Interviewer: What surface does this antibody Fv cover?

Designer: A largely acidic helical face and a neighbouring strand of a DUF3006 domain-containing protein from Methanobacteriales. The complexes are models, and the binding outcomes are predictions drawn from them, not measurements.

Interviewer: The target sequence is: MLYDMRLPPGITHTTMAEIIDEYKVELIQTDDGPVLRGELEELERARERILESIRKRIEELENPGSMEK

The starting binder is: VH: QVQLVQSGAEVKKPGASVKVSCKAFGYTFTKSGLHWVRQAPGQGLEWVGWINPKNGRDNYAQKFQGRVTMTRDTSISTAYMELSRLRSDDTAVYYCARFYRGDPDGNIWGQGTMVTVSS VL: DIQMTQSPSSVSASVGDRVTIACRASESILDFLNWYQQRPGKAPQLLIYAASTLQSGVPSRFSGSGSGTDFTLTINSLQPEDFATYYCQQAIKRPWTFGGGTKLEIK

Co-folded model of the target and the binder:
Amino acid sequence: MLYDMRLPPGITHTTMAEIIDEYKVELIQTDDGPVLRGELEELERARERILESIRKRIEELENPGSMEK
Amino acid sequence: QVQLVQSGAEVKKPGASVKVSCKAFGYTFTKSGLHWVRQAPGQGLEWVGWINPKNGRDNYAQKFQGRVTMTRDTSISTAYMELSRLRSDDTAVYYCARFYRGDPDGNIWGQGTMVTVSS
Amino acid sequence: DIQMTQSPSSVSASVGDRVTIACRASESILDFLNWYQQRPGKAPQLLIYAASTLQSGVPSRFSGSGSGTDFTLTINSLQPEDFATYYCQQAIKRPWTFGGGTKLEIK
Repeated sequence: MLYDMRLPPGITHTTMAEIIDEYKVELIQTDDGPVLRGELEELERARERILESIRKRIEELENPGSMEK
Repeated sequence: QVQLVQSGAEVKKPGASVKVSCKAFGYTFTKSGLHWVRQAPGQGLEWVGWINPKNGRDNYAQKFQGRVTMTRDTSISTAYMELSRLRSDDTAVYYCARFYRGDPDGNIWGQGTMVTVSS
Repeated sequence: DIQMTQSPSSVSASVGDRVTIACRASESILDFLNWYQQRPGKAPQLLIYAASTLQSGVPSRFSGSGSGTDFTLTINSLQPEDFATYYCQQAIKRPWTFGGGTKLEIK
């Protein structure tokens, strides 16, 4: 059974491209913005990967000195 | 450093099967999807399918459904594509490729494997 | 399936020329568009991803533009090593599909 998952804010183009490449999901354009469509298990894995990517970007922005090293 | 190394050329008769291997070096094999793309002599590129090496999930182009199987062995960082019921129009160079774009080496192609199907 | 239409199929140009290659998708792919260069006898190599972002190590004479359905690869100041076939590819929806290719020949 296929589900639609709304994307959290802060996702980059590169992360979205990686998700589409790494998971069996499809990017669907809707009037309310893009969603990912796929089986629930695949969407949950993609969601975890997306949130990890966003968390790492926030950490980099808040600690720029550590990112240079 | 980061590379995909494929098995050697194959010559097959119509109706046979071929299994091409693709060994990954220099990166964590399970972190990226692996694609198979073919190119008939003098022709363009055609996507065959994809496998997620971590869990084995796959997706194939419709024209190959029922004839292609993609597998992997994570213990040796190797992916496989098996194409059955070969016909002459399956003659092509078969590439494995990593399309992941999250680092400078995010798109890497194997050297290609020529599969010739002739009677 | 999303069809990718590439034009021209071939082009002859001189060293130093500016070359433009067009790619059109049959439906919106946003900017999920890659460009590849393939030299004779070699595997393809990524030049541009996300329609306009140069892959690491690609010379700045290459540029990409476009979004939605219409895309362009531009090579400024053509060099002899640019003799190759160029492919666009959409990366938004399986099956991944490629344009038919543009063969660039040096005059």

How do we tell their residues apart?

Designer: HC and LC mark the binder's heavy and light chains; unprefixed residues are the target's. Numbering is sequential along each chain, not by antibody convention. Each variant is compared with the parent sequence, the best design so far.

Interviewer: Rate HC Y100→E with HC G102→R: helps, hurts, or neutral?

Designer: In CDR-H3, the tyrosine rests against E18 and the glycine grazes T14 and E18. The pair is predicted to hurt. No reliable pose emerges, but the acidic helix may repel glutamate.

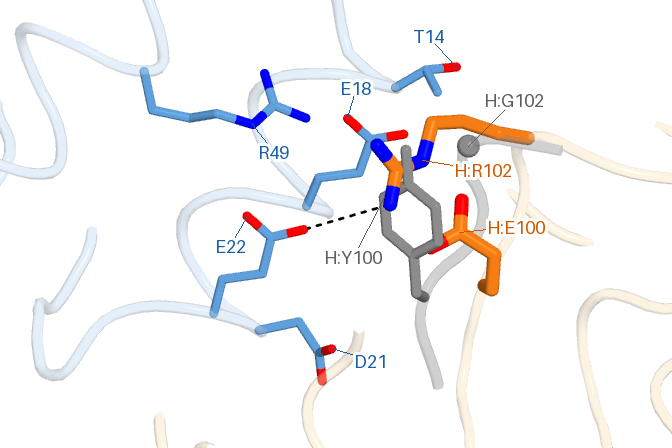
HC Y100→E and HC G102→R near E18, D21 and E22, with old side chains gray, new ones orange and target residues blue. Throughout, dashed lines are the polar contacts of just the one model drawn; the discussion ignores those that don't recur across predictions.

Interviewer: Does HC D58→T with LC I92→M bind more tightly than the parent sequence?

Designer: The aspartate's backbone hydrogen-bonds to K24, and the isoleucine lies against L27. No, predicted binding is far weaker. Without a dependable structure, the cause stays open.

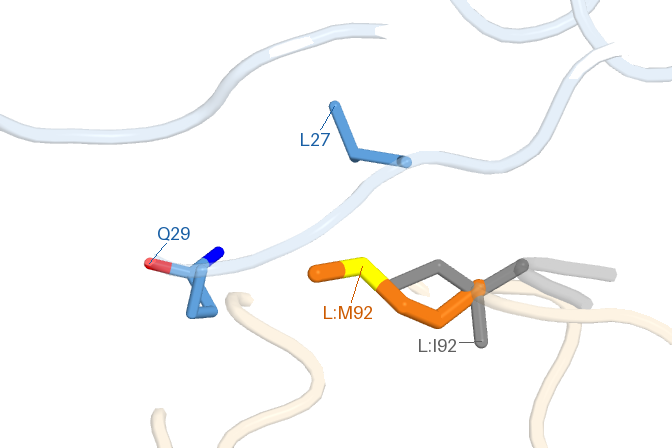
LC I92→M beside L27 and Q29.

Interviewer: Do HC R101→P and LC L30→N strengthen or weaken the complex?

Designer: The arginine brushes T14, A17 and E18; the leucine meets Q29. They weaken it in the prediction. Placement is uncertain, though proline may distort CDR-H3.

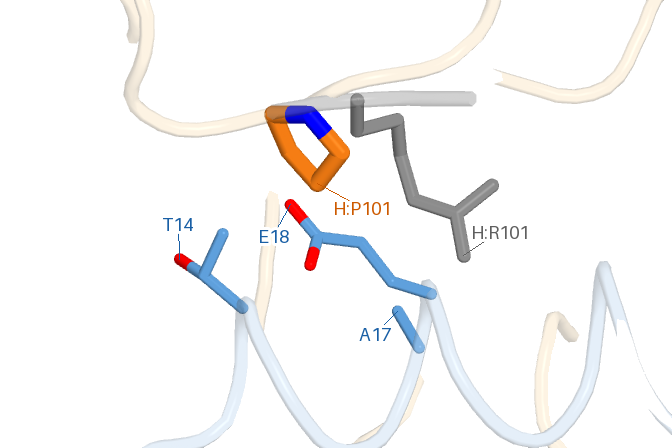
HC R101→P near T14, A17 and E18.

Interviewer: How do you rate HC Y100→H with LC A91→S?

Designer: The tyrosine contacts E18, and the alanine just reaches I20. These edits are expected to hurt, with no trustworthy pose to explain why.

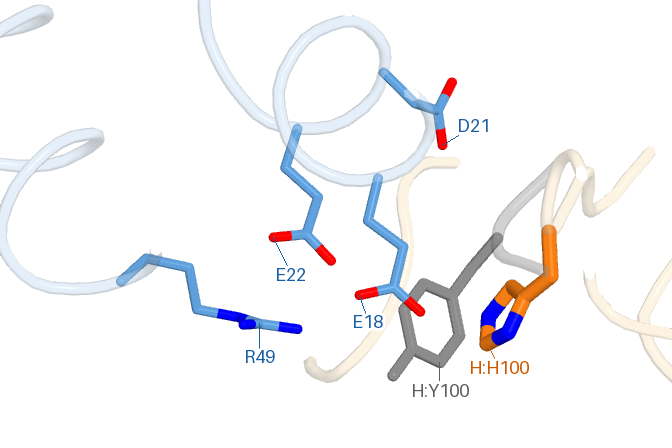
HC Y100→H near E18, D21 and E22.

Interviewer: Is binding tighter with HC W50→Y and LC F32→N?

Designer: The tryptophan hydrogen-bonds to D21's backbone and covers E22 through K24. The phenylalanine nestles among H13, M16, A17, I20 and L27. No, computed binding is weaker. The geometry is unresolved, but asparagine probably fills that mostly hydrophobic patch poorly.

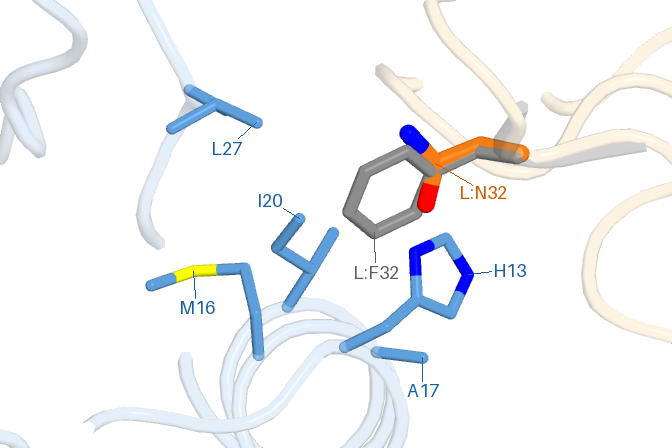
LC F32→N laid onto the parent's pose, among H13, M16, A17, I20 and L27.

Interviewer: Is the complex stronger or weaker with HC Y100→R and LC R94→L?

Designer: The tyrosine touches E18, while LC R94 hydrogen-bonds to the backbones of I20, D21 and Y23. Weaker, by prediction. No pose is convincing, but leucine's side chain cannot donate those bonds, which may contribute.

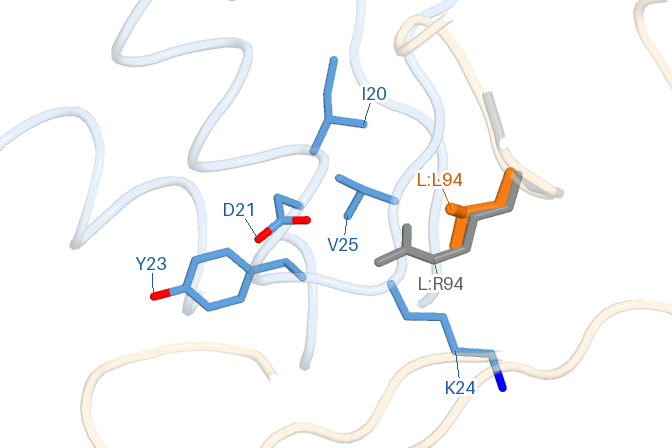
LC R94→L laid onto the parent's pose, beside I20, D21 and Y23.

Interviewer: Do HC R57→Y and LC A91→W help or hurt?

Designer: The arginine forms salt bridges with E39, E41 and E42; the alanine skims I20. The prediction is that they hurt. New contacts are uncertain, though tryptophan might crowd the interface.

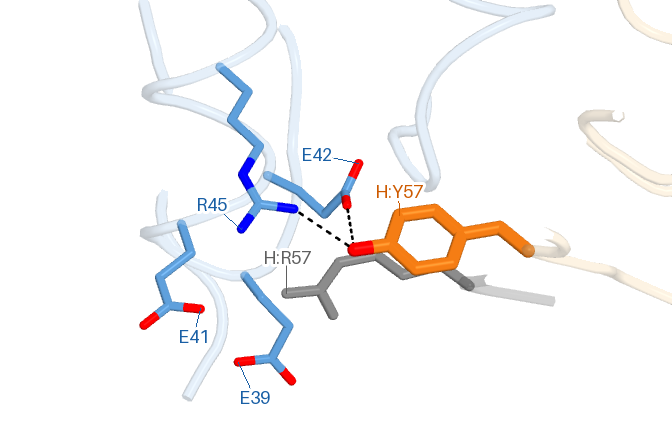
HC R57→Y near E39, E41 and E42.

Interviewer: Does HC G102→R with LC L30→I tighten binding?

Designer: The glycine scarcely reaches T14 and E18, and the leucine leans on Q29. Yes, modelled binding is tighter, and this becomes the parent sequence. Isoleucine keeps the Q29 contact, while arginine forms a salt bridge with E18, plausibly outweighing repulsion from nearby R49. It brought no net gain alongside HC Y100→E, so context seems to matter.

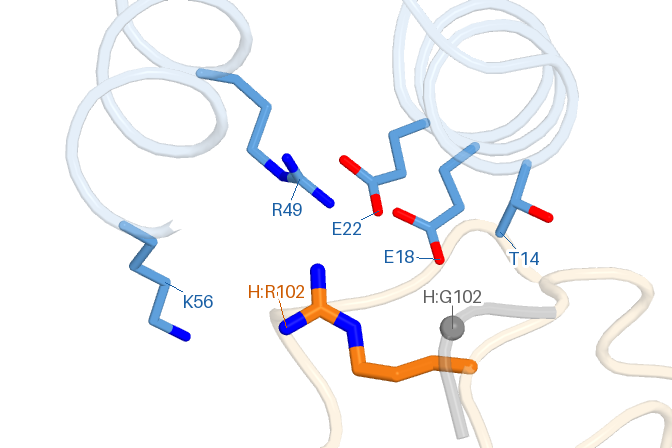
HC G102→R near T14, E18 and R49.

Interviewer: Do HC N52→S and HC K54→R strengthen or weaken the complex?

Designer: In CDR-H2, the asparagine hydrogen-bonds to E22's backbone; the lysine has no lasting contact. They greatly strengthen the predicted complex, and both carry forward. Serine only grazes E22, but arginine lies along Y23 and pairs with E42, though near positive R45. HC N55 gains a hydrogen bond to E42, HC R57 replaces HC N59 against K24, and LC R94 loses its D21 bond. The smaller serine may let the loop settle toward E42.

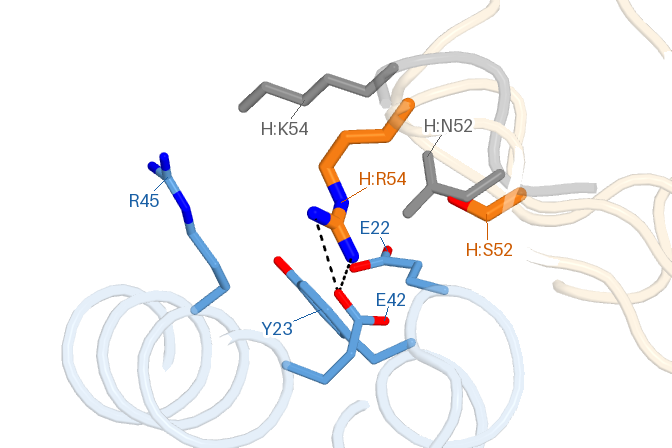
HC N52→S and HC K54→R near E22, Y23, E42 and R45.

Interviewer: What is your rating for HC G33→L with HC Y100→W?

Designer: The glycine's backbone hydrogen-bonds to D21, and the tyrosine now sits against A17 and D21. They hurt predicted binding. Both replacements touch the helix, but that bond disappears, HC W50 shifts off Y23 and K24, and HC R54 leaves Y23. Extra bulk probably displaces useful neighbours.

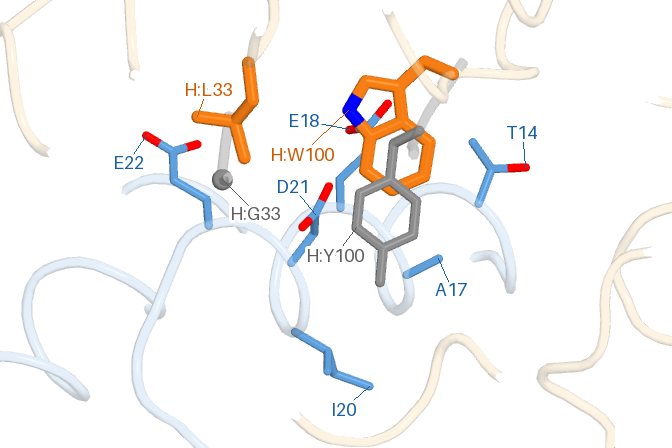
HC G33→L and HC Y100→W near A17, E18, D21 and E22.

Interviewer: Does the variant with HC R57→W and HC Y100→I bind more tightly?

Designer: The arginine touches K24 and bridges E39, E41 and E42; the tyrosine meets A17 and D21. No, computed binding is much weaker. Tryptophan contacts K24 and E42 without salt bridges, and isoleucine merely brushes E18 and E22. Either change could be responsible.

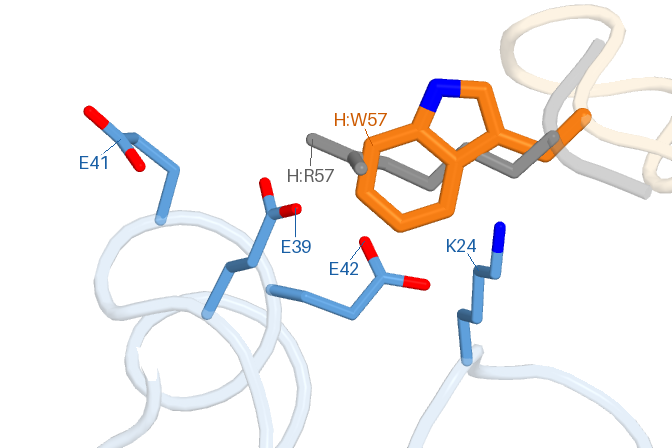
HC R57→W near K24, E39, E41 and E42.

Interviewer: Stronger or weaker with HC R57→N and HC Y100→F?

Designer: The same salt bridges and helix contacts are at stake. Neither: predicted binding is about equal, so the parent sequence stays. Asparagine touches K24 and hydrogen-bonds to E42, while phenylalanine rests on E18. Those salt bridges look dispensable, and a tyrosine-sized ring may suffice.

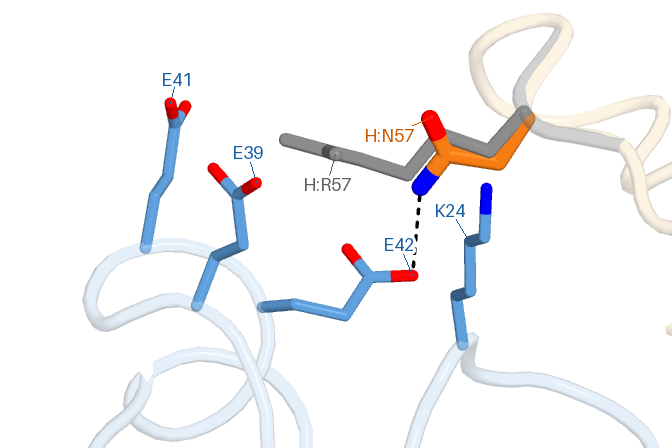
HC R57→N near K24, E39, E41 and E42.

Interviewer: Rate HC G33→S with HC R54→K.

Designer: The glycine bonds to D21, and the arginine engages Y23 and E42. The prediction is neutral, and neither edit is kept. Serine skims D21 and E22, lysine finds no steady partner, and HC N55 loses E42. A new bond from HC R57 to E22's backbone might compensate.

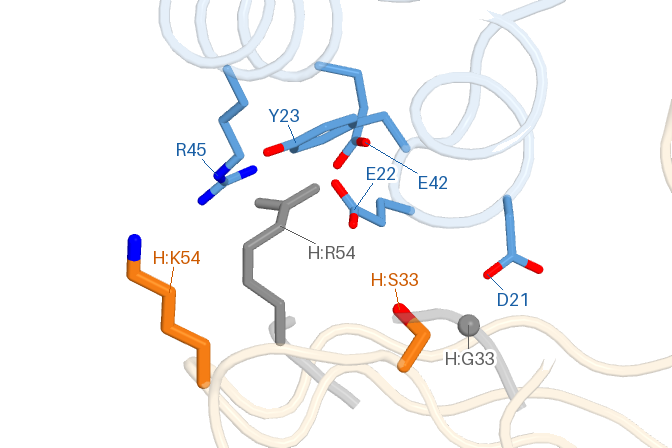
HC G33→S and HC R54→K near D21, E22, Y23 and E42.

Interviewer: Is binding tighter with HC R57→A and HC D105→P?

Designer: The arginine holds K24 and the glutamate cluster; the aspartate has no stable target contact. Yes, it is predicted to be tighter, and both edits join the parent sequence. Alanine retains K24, proline stays off the target, and HC R102 gains a backbone hydrogen bond to E18. Proline may steady CDR-H3 or help by removing negative charge, but neither edit is isolated.

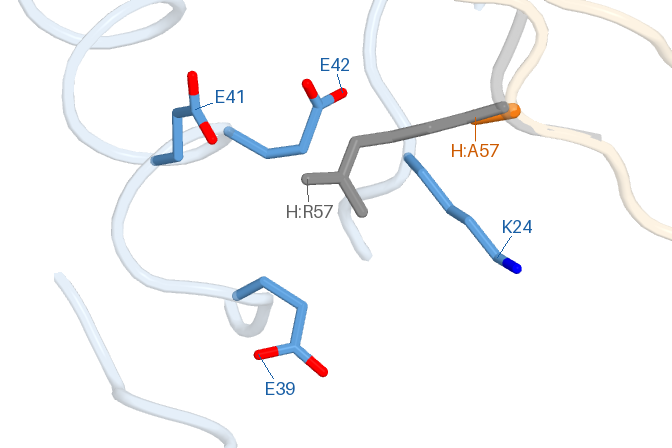
HC R57→A near K24, E39, E41 and E42.

Interviewer: Do HC W50→Y and HC R54→K strengthen or weaken the complex?

Designer: The tryptophan bonds to D21's backbone and covers D21, Y23 and K24; the arginine meets Y23 and E42. They weaken the modelled complex. Tyrosine bonds to E22's backbone without that packing, lysine disengages, and HC G33, HC N55 and HC A57 lose their contacts. Since lysine appeared in a neutral variant, the smaller ring is suspect, though that variant still had HC R57.

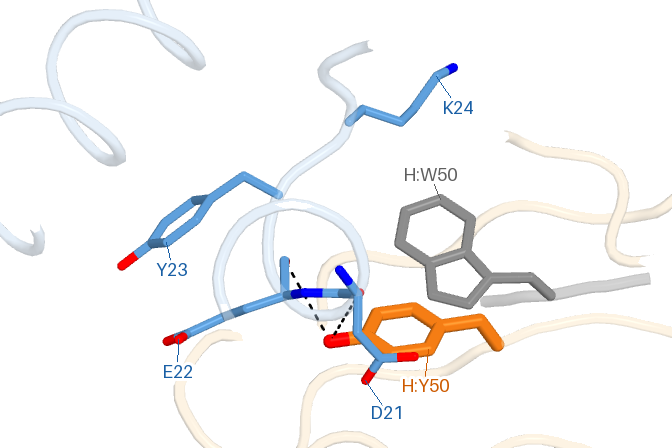
HC W50→Y beside D21, E22, Y23 and K24.

Interviewer: Do HC K31→D and HC R102→G help, hurt, or neither?

Designer: The lysine grazes E22. The arginine touches T14, hydrogen-bonds to T15 and pairs with E18. They are predicted to hurt. Glycine loses those contacts, the likely cost, although aspartate still grazes E22 and may add repulsion.

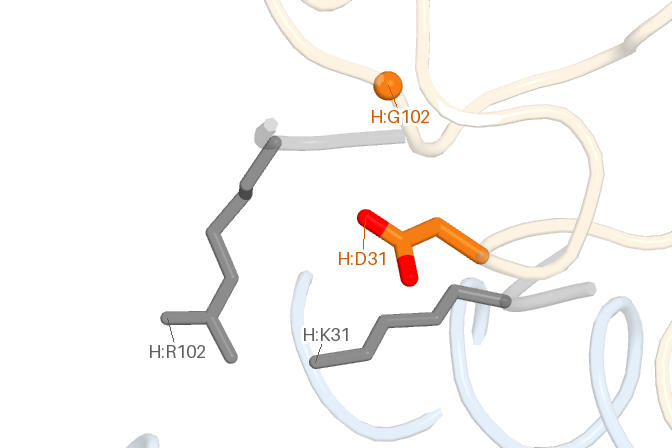
HC K31→D and HC R102→G, with the parent binder laid onto the variant's pose.

Interviewer: Which design is best overall?

Designer: The one carrying HC N52→S, HC K54→R, HC R57→A, HC G102→R, HC D105→P and LC L30→I. It is predicted to bind far better than the start, with a confidently modelled interface.

Its sequence is: VH: QVQLVQSGAEVKKPGASVKVSCKAFGYTFTKSGLHWVRQAPGQGLEWVGWISPRNGADNYAQKFQGRVTMTRDTSISTAYMELSRLRSDDTAVYYCARFYRRDPPGNIWGQGTMVTVSS VL: DIQMTQSPSSVSASVGDRVTIACRASESIIDFLNWYQQRPGKAPQLLIYAASTLQSGVPSRFSGSGSGTDFTLTINSLQPEDFATYYCQQAIKRPWTFGGGTKLEIK

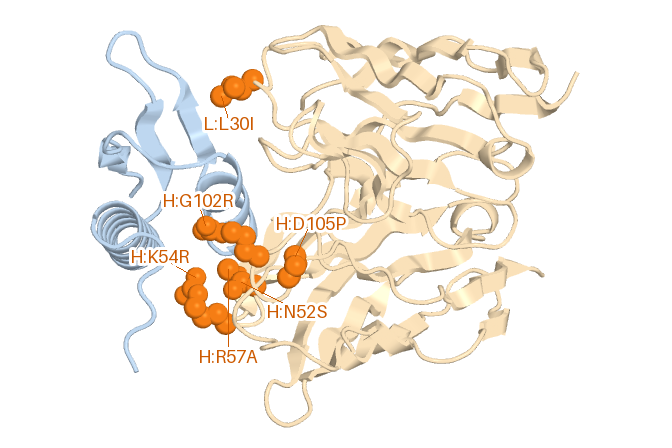
The whole final complex, target pale blue and binder pale orange, with side chains that differ from the start as orange spheres.

Interviewer: What does this target want from a binder?

Designer: Because the edits are paired, individual preferences are inferences. The predictions favor arginines at HC 102 and HC 54, facing E18 and E42, with small residues at HC 52 and HC 57 and proline at HC 105. They favor keeping aromatic HC W50 across D21, Y23 and K24, LC F32 on the hydrophobic patch, LC I92 against L27, and LC R94 and HC D58 for hydrogen bonds involving backbone. HC 100 appears to suit tyrosine or phenylalanine. They discourage bulk at HC 33 or LC 91, and added negative charge facing the acidic helix.